A binder for this site on bacterial methylglyoxal synthase has to cover nonpolar side chains while satisfying the charged ones that lie among them. The surface is mostly helical, with leucine, isoleucine and tyrosine close to acidic groups and lysines.

Target sequence: MNVGIIAHNSKKPLIEDFCIAYKNILAKHQVYATGTTGRRIEEVTNLHVHKFLPGSMGGDKQFTEMIERGDIDMVIFFYNPAMIDQKEPDVYQISRCCDQYNIPIATNIATAESLILGLDHGDLDWRLNK

Starting minibinder, 82 residues: GPNLTPEEKAQRQKDFEDPTAANIENEKIVAELIMKSQQHAKAHPEGSEENEDDKENAEELKKRLKEAKAERKRKAAEFAAQ

Predicted complex (target, then binder):
Amino acid sequence: MNVGIIAHNSKKPLIEDFCIAYKNILAKHQVYATGTTGRRIEEVTNLHVHKFLPGSMGGDKQFTEMIERGDIDMVIFFYNPAMIDQKEPDVYQISRCCDQYNIPIATNIATAESLILGLDHGDLDWRLNK
Amino acid sequence: GPNLTPEEKAQRQKDFEDPTAANIENEKIVAELIMKSQQHAKAHPEGSEENEDDKENAEELKKRLKEAKAERKRKAAEFAAQ
Repeated sequence: MNVGIIAHNSKKPLIEDFCIAYKNILAKHQVYATGTTGRRIEEVTNLHVHKFLPGSMGGDKQFTEMIERGDIDMVIFFYNPAMIDQKEPDVYQISRCCDQYNIPIATNIATAESLILGLDHGDLDWRLNK
Repeated sequence: GPNLTPEEKAQRQKDFEDPTAANIENEKIVAELIMKSQQHAKAHPEGSEENEDDKENAEELKKRLKEAKAERKRKAAEFAAQ
């Protein structure tokens, strides 16, 4: 399964902690992330991560293009609801893209834990028959 | 709002961006991850690869949480000394 991971700067430590907690599940799948987030995940988990460009250099577009092609099976996107920054990934844009293509998305830790455990239990295996 | 002075708008933006409140919430979340990692370890046989991995992950999360709390407290002390 292809797992897309993206985070606002203030949420990157929380993404790292999540990936540490669930690295044994993530290791069974292919992780995709924007360049800065992907590098940080690799450093704390030793997972192989496919890294897009940094979000500020077009990584967000690379990410949404993969979602639109059906090449992403689930998304974890921890965003900062307290702040709007034009240089950070737009949660509305990514969430709309996931909704349009029926891609499960988790925007908080509780949903992300349910989703990653569901992945490990085979709850997304219906996507393999596409 | 349109009735806020520039100073009031800046203070509201500063409060909205307060790293202390966000950091405390994240610390609670990480503490919960640690507890769940420990529960996952108990679901596997002692000495199994999965049990040892869950223990190692929990210990790394504890270390990261301790460092985050220390950093938050240091920044709070620096702010109070201004």

The binder meets the site with two helices. Each candidate is compared with the parent sequence, meaning the best design up to that point. All structures and outcomes here are computational predictions, not measurements.

## Position 17

What's the verdict on changing the binder's glutamate 17 to valine? Neutral: predicted binding is about the same. Neither side chain makes steady contact with the target from this position in helix 1. A hydrogen bond from binder Asp53 to target Asn24 disappears at no evident cost. The parent sequence stays.

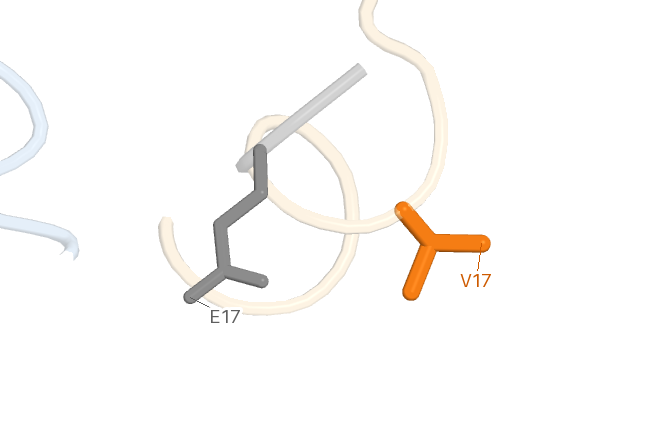
Glutamate 17 to valine, with the old binder laid onto the new pose and no target residue near enough to draw; close-ups show old side chains gray, new ones orange and target residues blue. In every panel, a dashed line is a polar contact in that particular model; the discussion ignores those that don't recur across predictions.

## Positions 26 and 40

What is the binding consequence of asparagine 26 to aspartate with histidine 40 to phenylalanine? Greatly enhanced binding is predicted. In helix 1, Asp26 turns a hydrogen bond with target Lys11 into a salt bridge, while Phe40 lies against target Tyr22 as histidine does, but with a less polar ring. Either could help, and their shares cannot be separated here. Both mutations enter the parent sequence, despite the loss of binder Asp53's hydrogen bond to target Asn24.

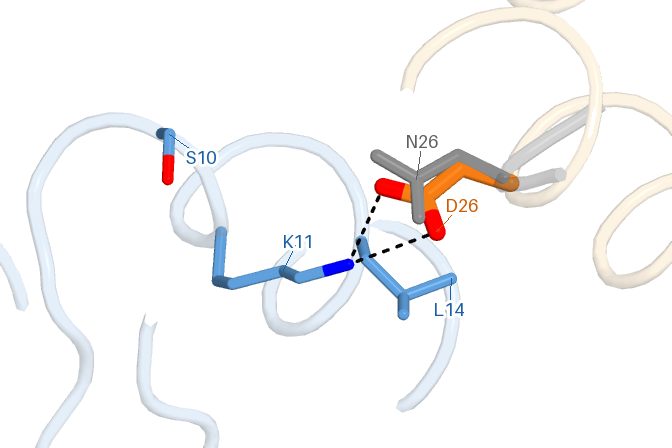
Asparagine 26 to aspartate, with target Ser10, Lys11 and Leu14.

## Position 33

After leucine 33 to isoleucine, does the binder bind more or less avidly? Far less avidly, the prediction suggests. Leu33, in helix 1, nestles against target Asp17, Ala21 and Ile109, whereas the candidate cannot be placed reliably on the target. Isoleucine branches nearer the backbone and may fit this spot poorly. Leucine stays.

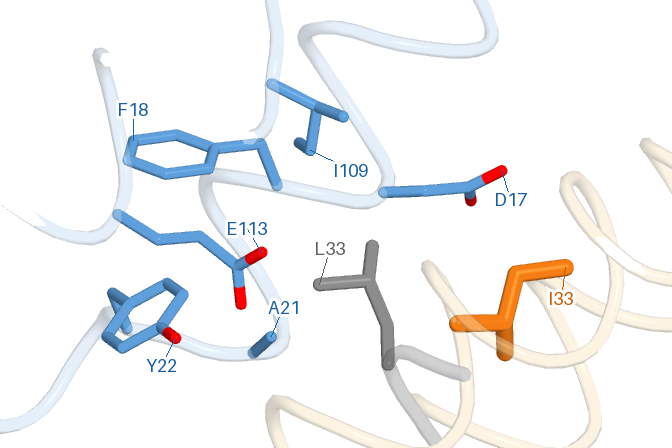
Leucine 33 to isoleucine, laid onto the parent's pose, with target residues including Asp17, Ala21 and Ile109.

## Position 16

What's the verdict on phenylalanine 16 to methionine? Neutral, with computed binding essentially unchanged. The ring in helix 1 rests on target Pro81 and Ala82, and methionine finds no lasting contact. That packing therefore seems to contribute little. The mutation is not kept.

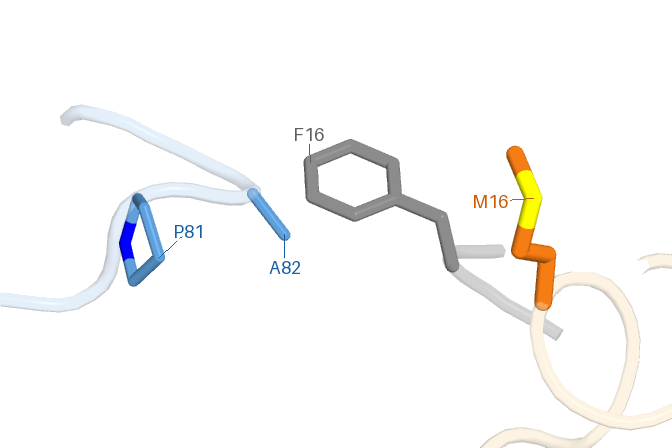
Phenylalanine 16 to methionine, with target Pro81 and Ala82.

## Position 64

How does arginine 64 to lysine affect binding? Predicted binding is sharply reduced. From helix 2, both side chains form salt bridges with target Glu16 and Asp17 and lean on Ile20, so the contacts do not explain the gap. Arginine's broad guanidinium group may engage two carboxylates better than lysine's single amine. The parent sequence keeps Arg64.

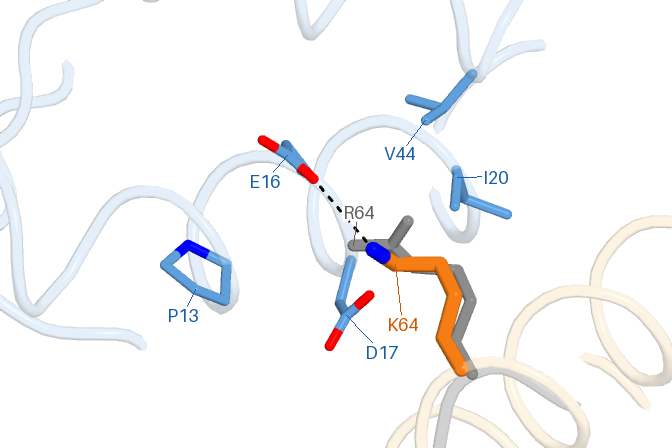
Arginine 64 to lysine, with target residues including Glu16, Asp17 and Ile20.

## Positions 16 and 36

With phenylalanine 16 to arginine and lysine 36 to serine, is the target held more or less tightly? Much less tightly, in the model. In helix 1, Arg16 loses the packing on target Pro81 and Ala82, and Ser36 offers target Glu113 only a hydrogen bond in place of a salt bridge and packing. New contacts from binder Leu33 to target Glu113 and binder Phe40 to target Leu117 do not compensate.

Since methionine at 16 sheds the same packing harmlessly, the lost salt bridge is the likelier cause, though arginine may carry its own penalty. Neither mutation is kept.

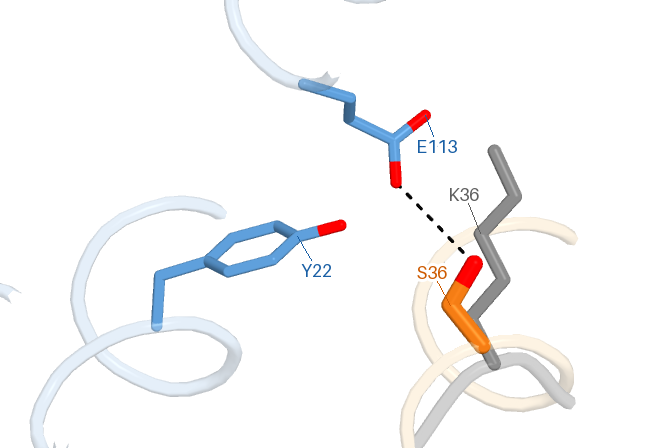
Lysine 36 to serine, with target Tyr22 and Glu113.

## Positions 67 and 73

What's the verdict on glutamate 67 to lysine with lysine 73 to leucine? Neutral: expected binding hardly moves. These helix 2 positions have no steady contact with the target before or after, which probably explains why their charges matter so little. The parent sequence is unchanged.

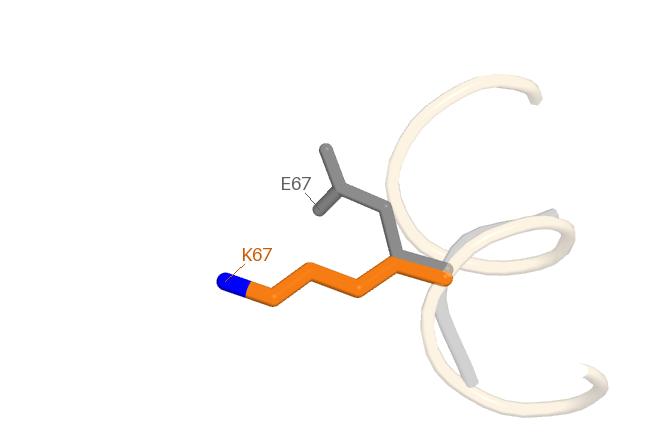
Glutamate 67 to lysine, with no target residue close enough to show.

## Position 40

What does phenylalanine 40 to leucine mean for binding? Reduced binding, by the prediction. Leucine still reaches target Tyr22 from helix 1, so the partner is the same. A flat aromatic ring plausibly covers the tyrosine better than a smaller, branched side chain does. Phe40 stays.

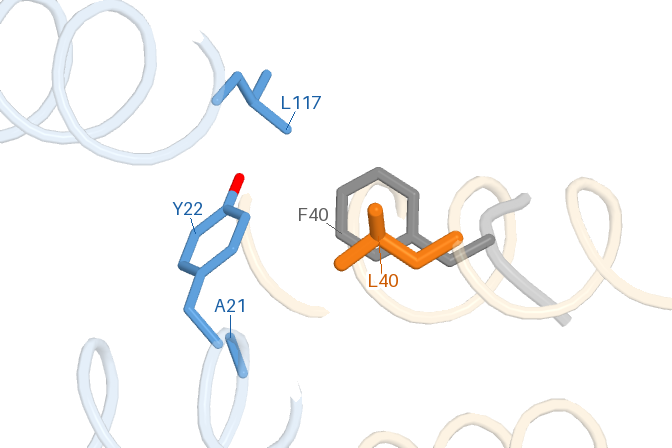
Phenylalanine 40 to leucine, with target Ala21, Tyr22 and Leu117.

## Positions 30 and 37

After valine 30 to glutamate and serine 37 to leucine, is binding more or less avid? Far less avid, as modelled. In the parent's helix 1, Val30 sits against target Asp17 and Ser37 grazes target Ala21. The candidate has no trustworthy pose from which to read new contacts. Glutamate could repel Asp17, and leucine could crowd Ala21, but neither is tested alone. Both are set aside.

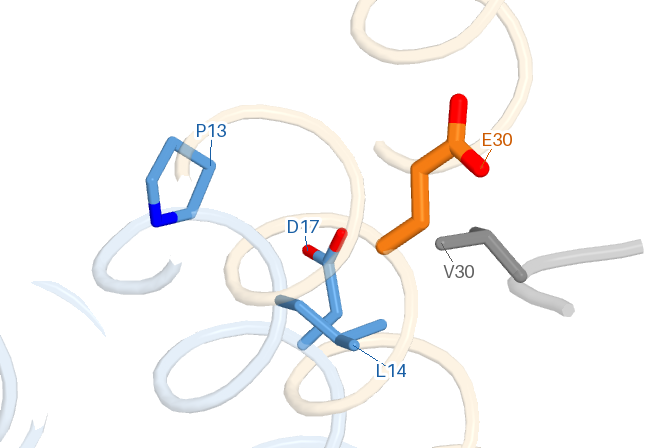
Valine 30 to glutamate, laid onto the parent's pose, with target Pro13, Leu14 and Asp17.

## Position 54

What's the verdict on aspartate 54 to histidine? Favourable: predicted binding improves. Aspartate only brushes target Asn24 from helix 2, while histidine packs against it. Nearby, binder Asn57 gains packing on target Lys23 and a hydrogen bond to Asn24. The larger, mostly neutral ring may help this edge of the interface settle. His54 joins the parent sequence.

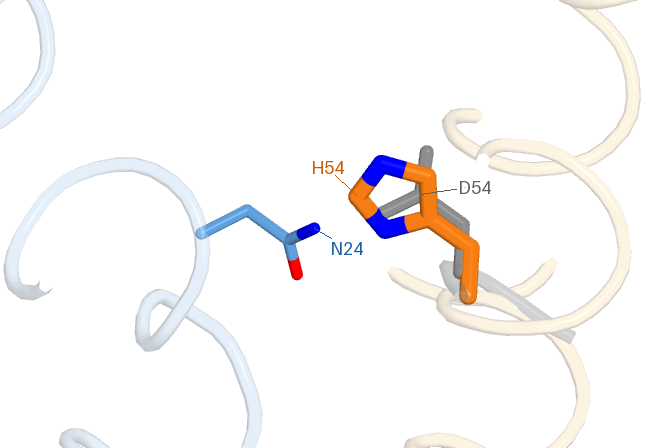
Aspartate 54 to histidine, with target Asn24.

## Positions 33 and 53

What is the binding consequence of leucine 33 to isoleucine with aspartate 53 to leucine? Computed binding is reduced. Ile33 keeps target Ile109 but loses Asp17 and Ala21, while Leu53, in helix 2, turns a glancing contact with target Asn24 into packing. Binder Ile29, His54 and Asn57 also lose their packing on target Leu14, Asn24 and Lys23, respectively. Isoleucine's earlier result makes it the main suspect. Neither mutation is carried forward.

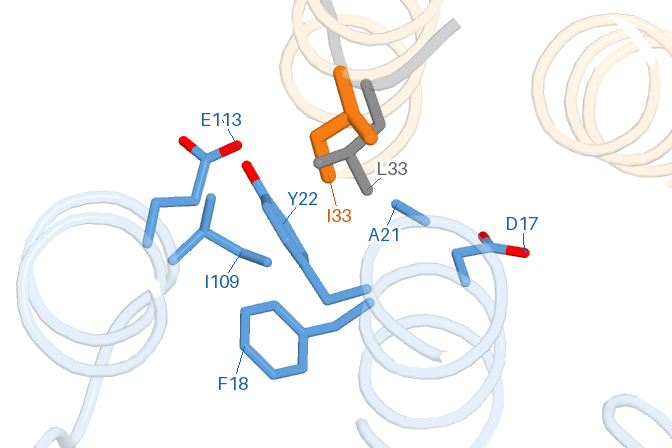
Leucine 33 to isoleucine, with target residues including Asp17, Ala21 and Ile109.

## Positions 16 and 40

Do phenylalanine 16 to isoleucine and phenylalanine 40 to tryptophan make binding more or less avid? Apparently neither; modelled binding looks unchanged. Ile16 gives up target Ala82, and the larger Trp40 covers target Ala21 as well as Tyr22. Binder Lys36 loses its packing on target Glu113, and target Asn24 loses its contacts with binder His54 and Asn57. Gains and losses may cancel. The parent sequence keeps both phenylalanines.

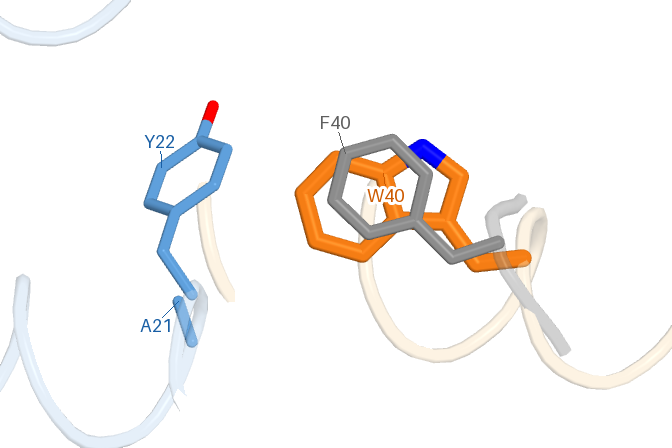
Phenylalanine 40 to tryptophan, with target Ala21 and Tyr22.

## Position 29

What's the verdict on isoleucine 29 to tryptophan? Neutral, with much the same predicted binding. Ile29, in helix 1, spans target Leu14 and Ile109. Tryptophan retains only Ile109, but binder Asp26 now packs against Leu14. The position seems to accept extra nonpolar bulk without profiting from it, and Ile29 stays.

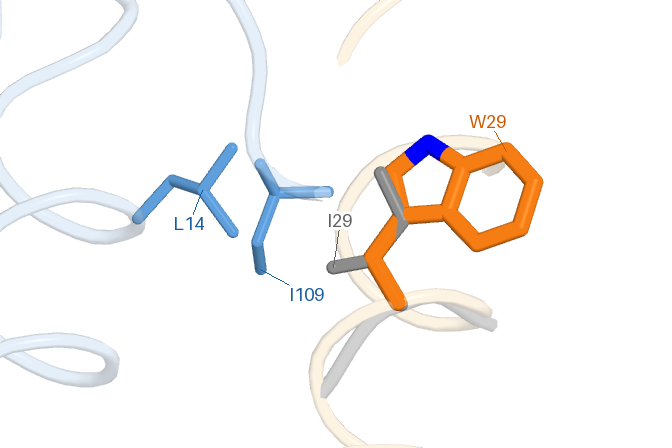
Isoleucine 29 to tryptophan, with target Leu14 and Ile109.

## Position 26

How does aspartate 26 to leucine affect binding? Weaker binding is expected. The salt bridge to target Lys11 gives way to faint contact with Lys11 and Leu14. Packing is also lost between binder Ile29 and target Leu14, and between binder Asn57 and target Lys23. This suggests that the charge pair is worth more here than nonpolar surface. Asp26 is retained.

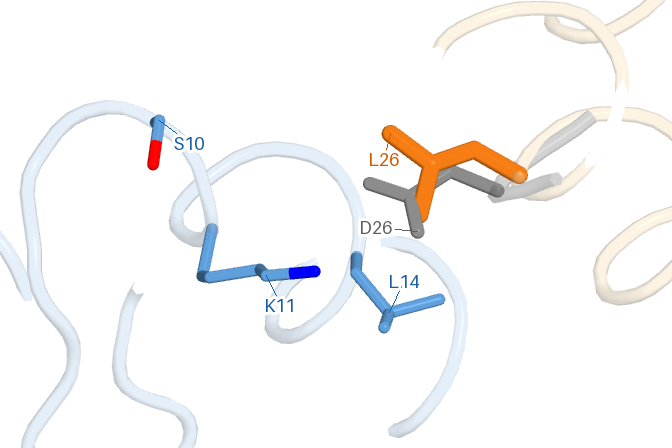
Aspartate 26 to leucine, with target Ser10, Lys11 and Leu14.

## Position 19

After proline 19 to glutamine, does the binder bind more or less avidly? More avidly, the computation suggests. Proline has no steady target contact, glutamine merely skims target Ser10 and Asn80, and binder Asn57 loses its hydrogen bond to target Asn24. These contacts hardly explain the gain. Removing proline's backbone constraint may let helix 1 sit more comfortably. Gln19 enters the parent sequence.

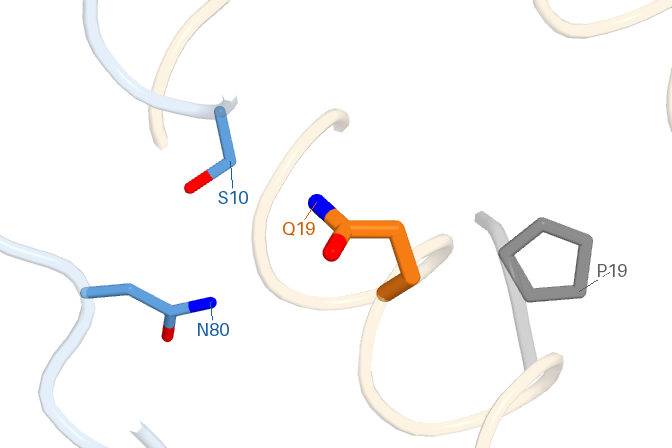
Proline 19 to glutamine, with target Ser10 and Asn80.

## Positions 37 and 54

What's the verdict on serine 37 to aspartate with histidine 54 to asparagine? Unfavourable, with much weaker predicted binding. Asp37 grazes target Ala21 as serine does, and Asn54 loses the light touch that histidine has on target Asn24 in this parent. Binder Leu33 also comes away from target Asp17 and Ile109, and binder Phe40 from target Tyr22. A charge between these two helix 1 residues may disturb their packing, though the mutations are not tested separately. Neither is kept.

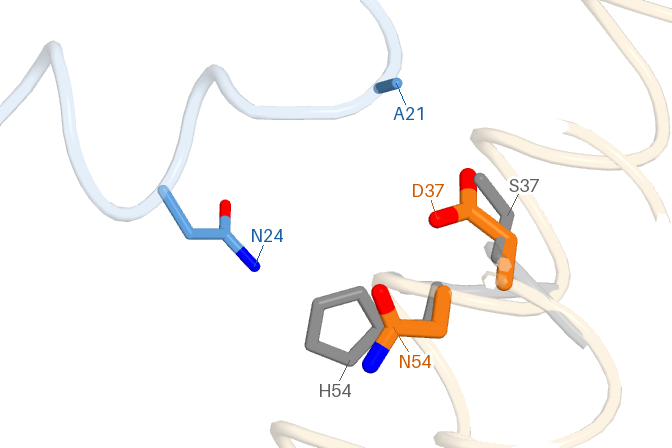
Serine 37 to aspartate and histidine 54 to asparagine, with target Ala21 and Asn24.

## What the predictions favour

The best design of the series carries Gln19, Asp26, Phe40 and His54. It is predicted to bind far better than the start, with a confidently modelled interface.

Its sequence: GPNLTPEEKAQRQKDFEDQTAANIEDEKIVAELIMKSQQFAKAHPEGSEENEDHKENAEELKKRLKEAKAERKRKAAEFAAQ

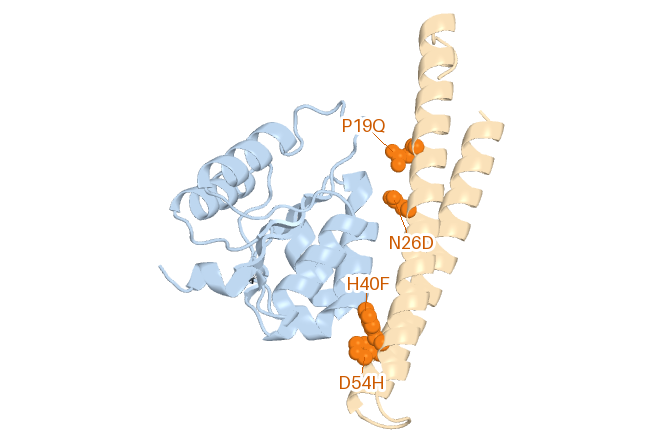
The whole final complex, with the target pale blue, the binder pale orange and side chains that differ from the start as orange spheres.

The predictions favour a nonpolar strip flanked by matched charges. On binder helix 1, Ile29 covers target Leu14 and Ile109, Val30 meets Asp17, Leu33 fits among Asp17, Ala21 and Ile109, and Phe40 lies against Tyr22. Position 33 prefers leucine's shape and position 40 an aromatic, largely nonpolar ring, while position 29 tolerates more bulk. On helix 2, Leu61 packs against target Asp17, Ile20 and Ala21, and Asn57 hydrogen-bonds to target Lys23 and the Ile20 backbone, though neither binder position is varied.

The favoured charges are aspartate at binder position 26 for target Lys11, lysine at 36 for Glu113, and arginine at 64 for Glu16 and Asp17. At the margins, binder Gln19 and His54 improve predicted binding, although both have little direct contact in the final complex.

The predictions argue against even the conservative swaps of isoleucine at 33 and lysine at 64, and against leucine at 26 or 40. On the less certain evidence of paired mutations, they also favour keeping the long, positive side chain at 36, keeping position 37 small and uncharged, and avoiding an acid at 30, opposite target Asp17.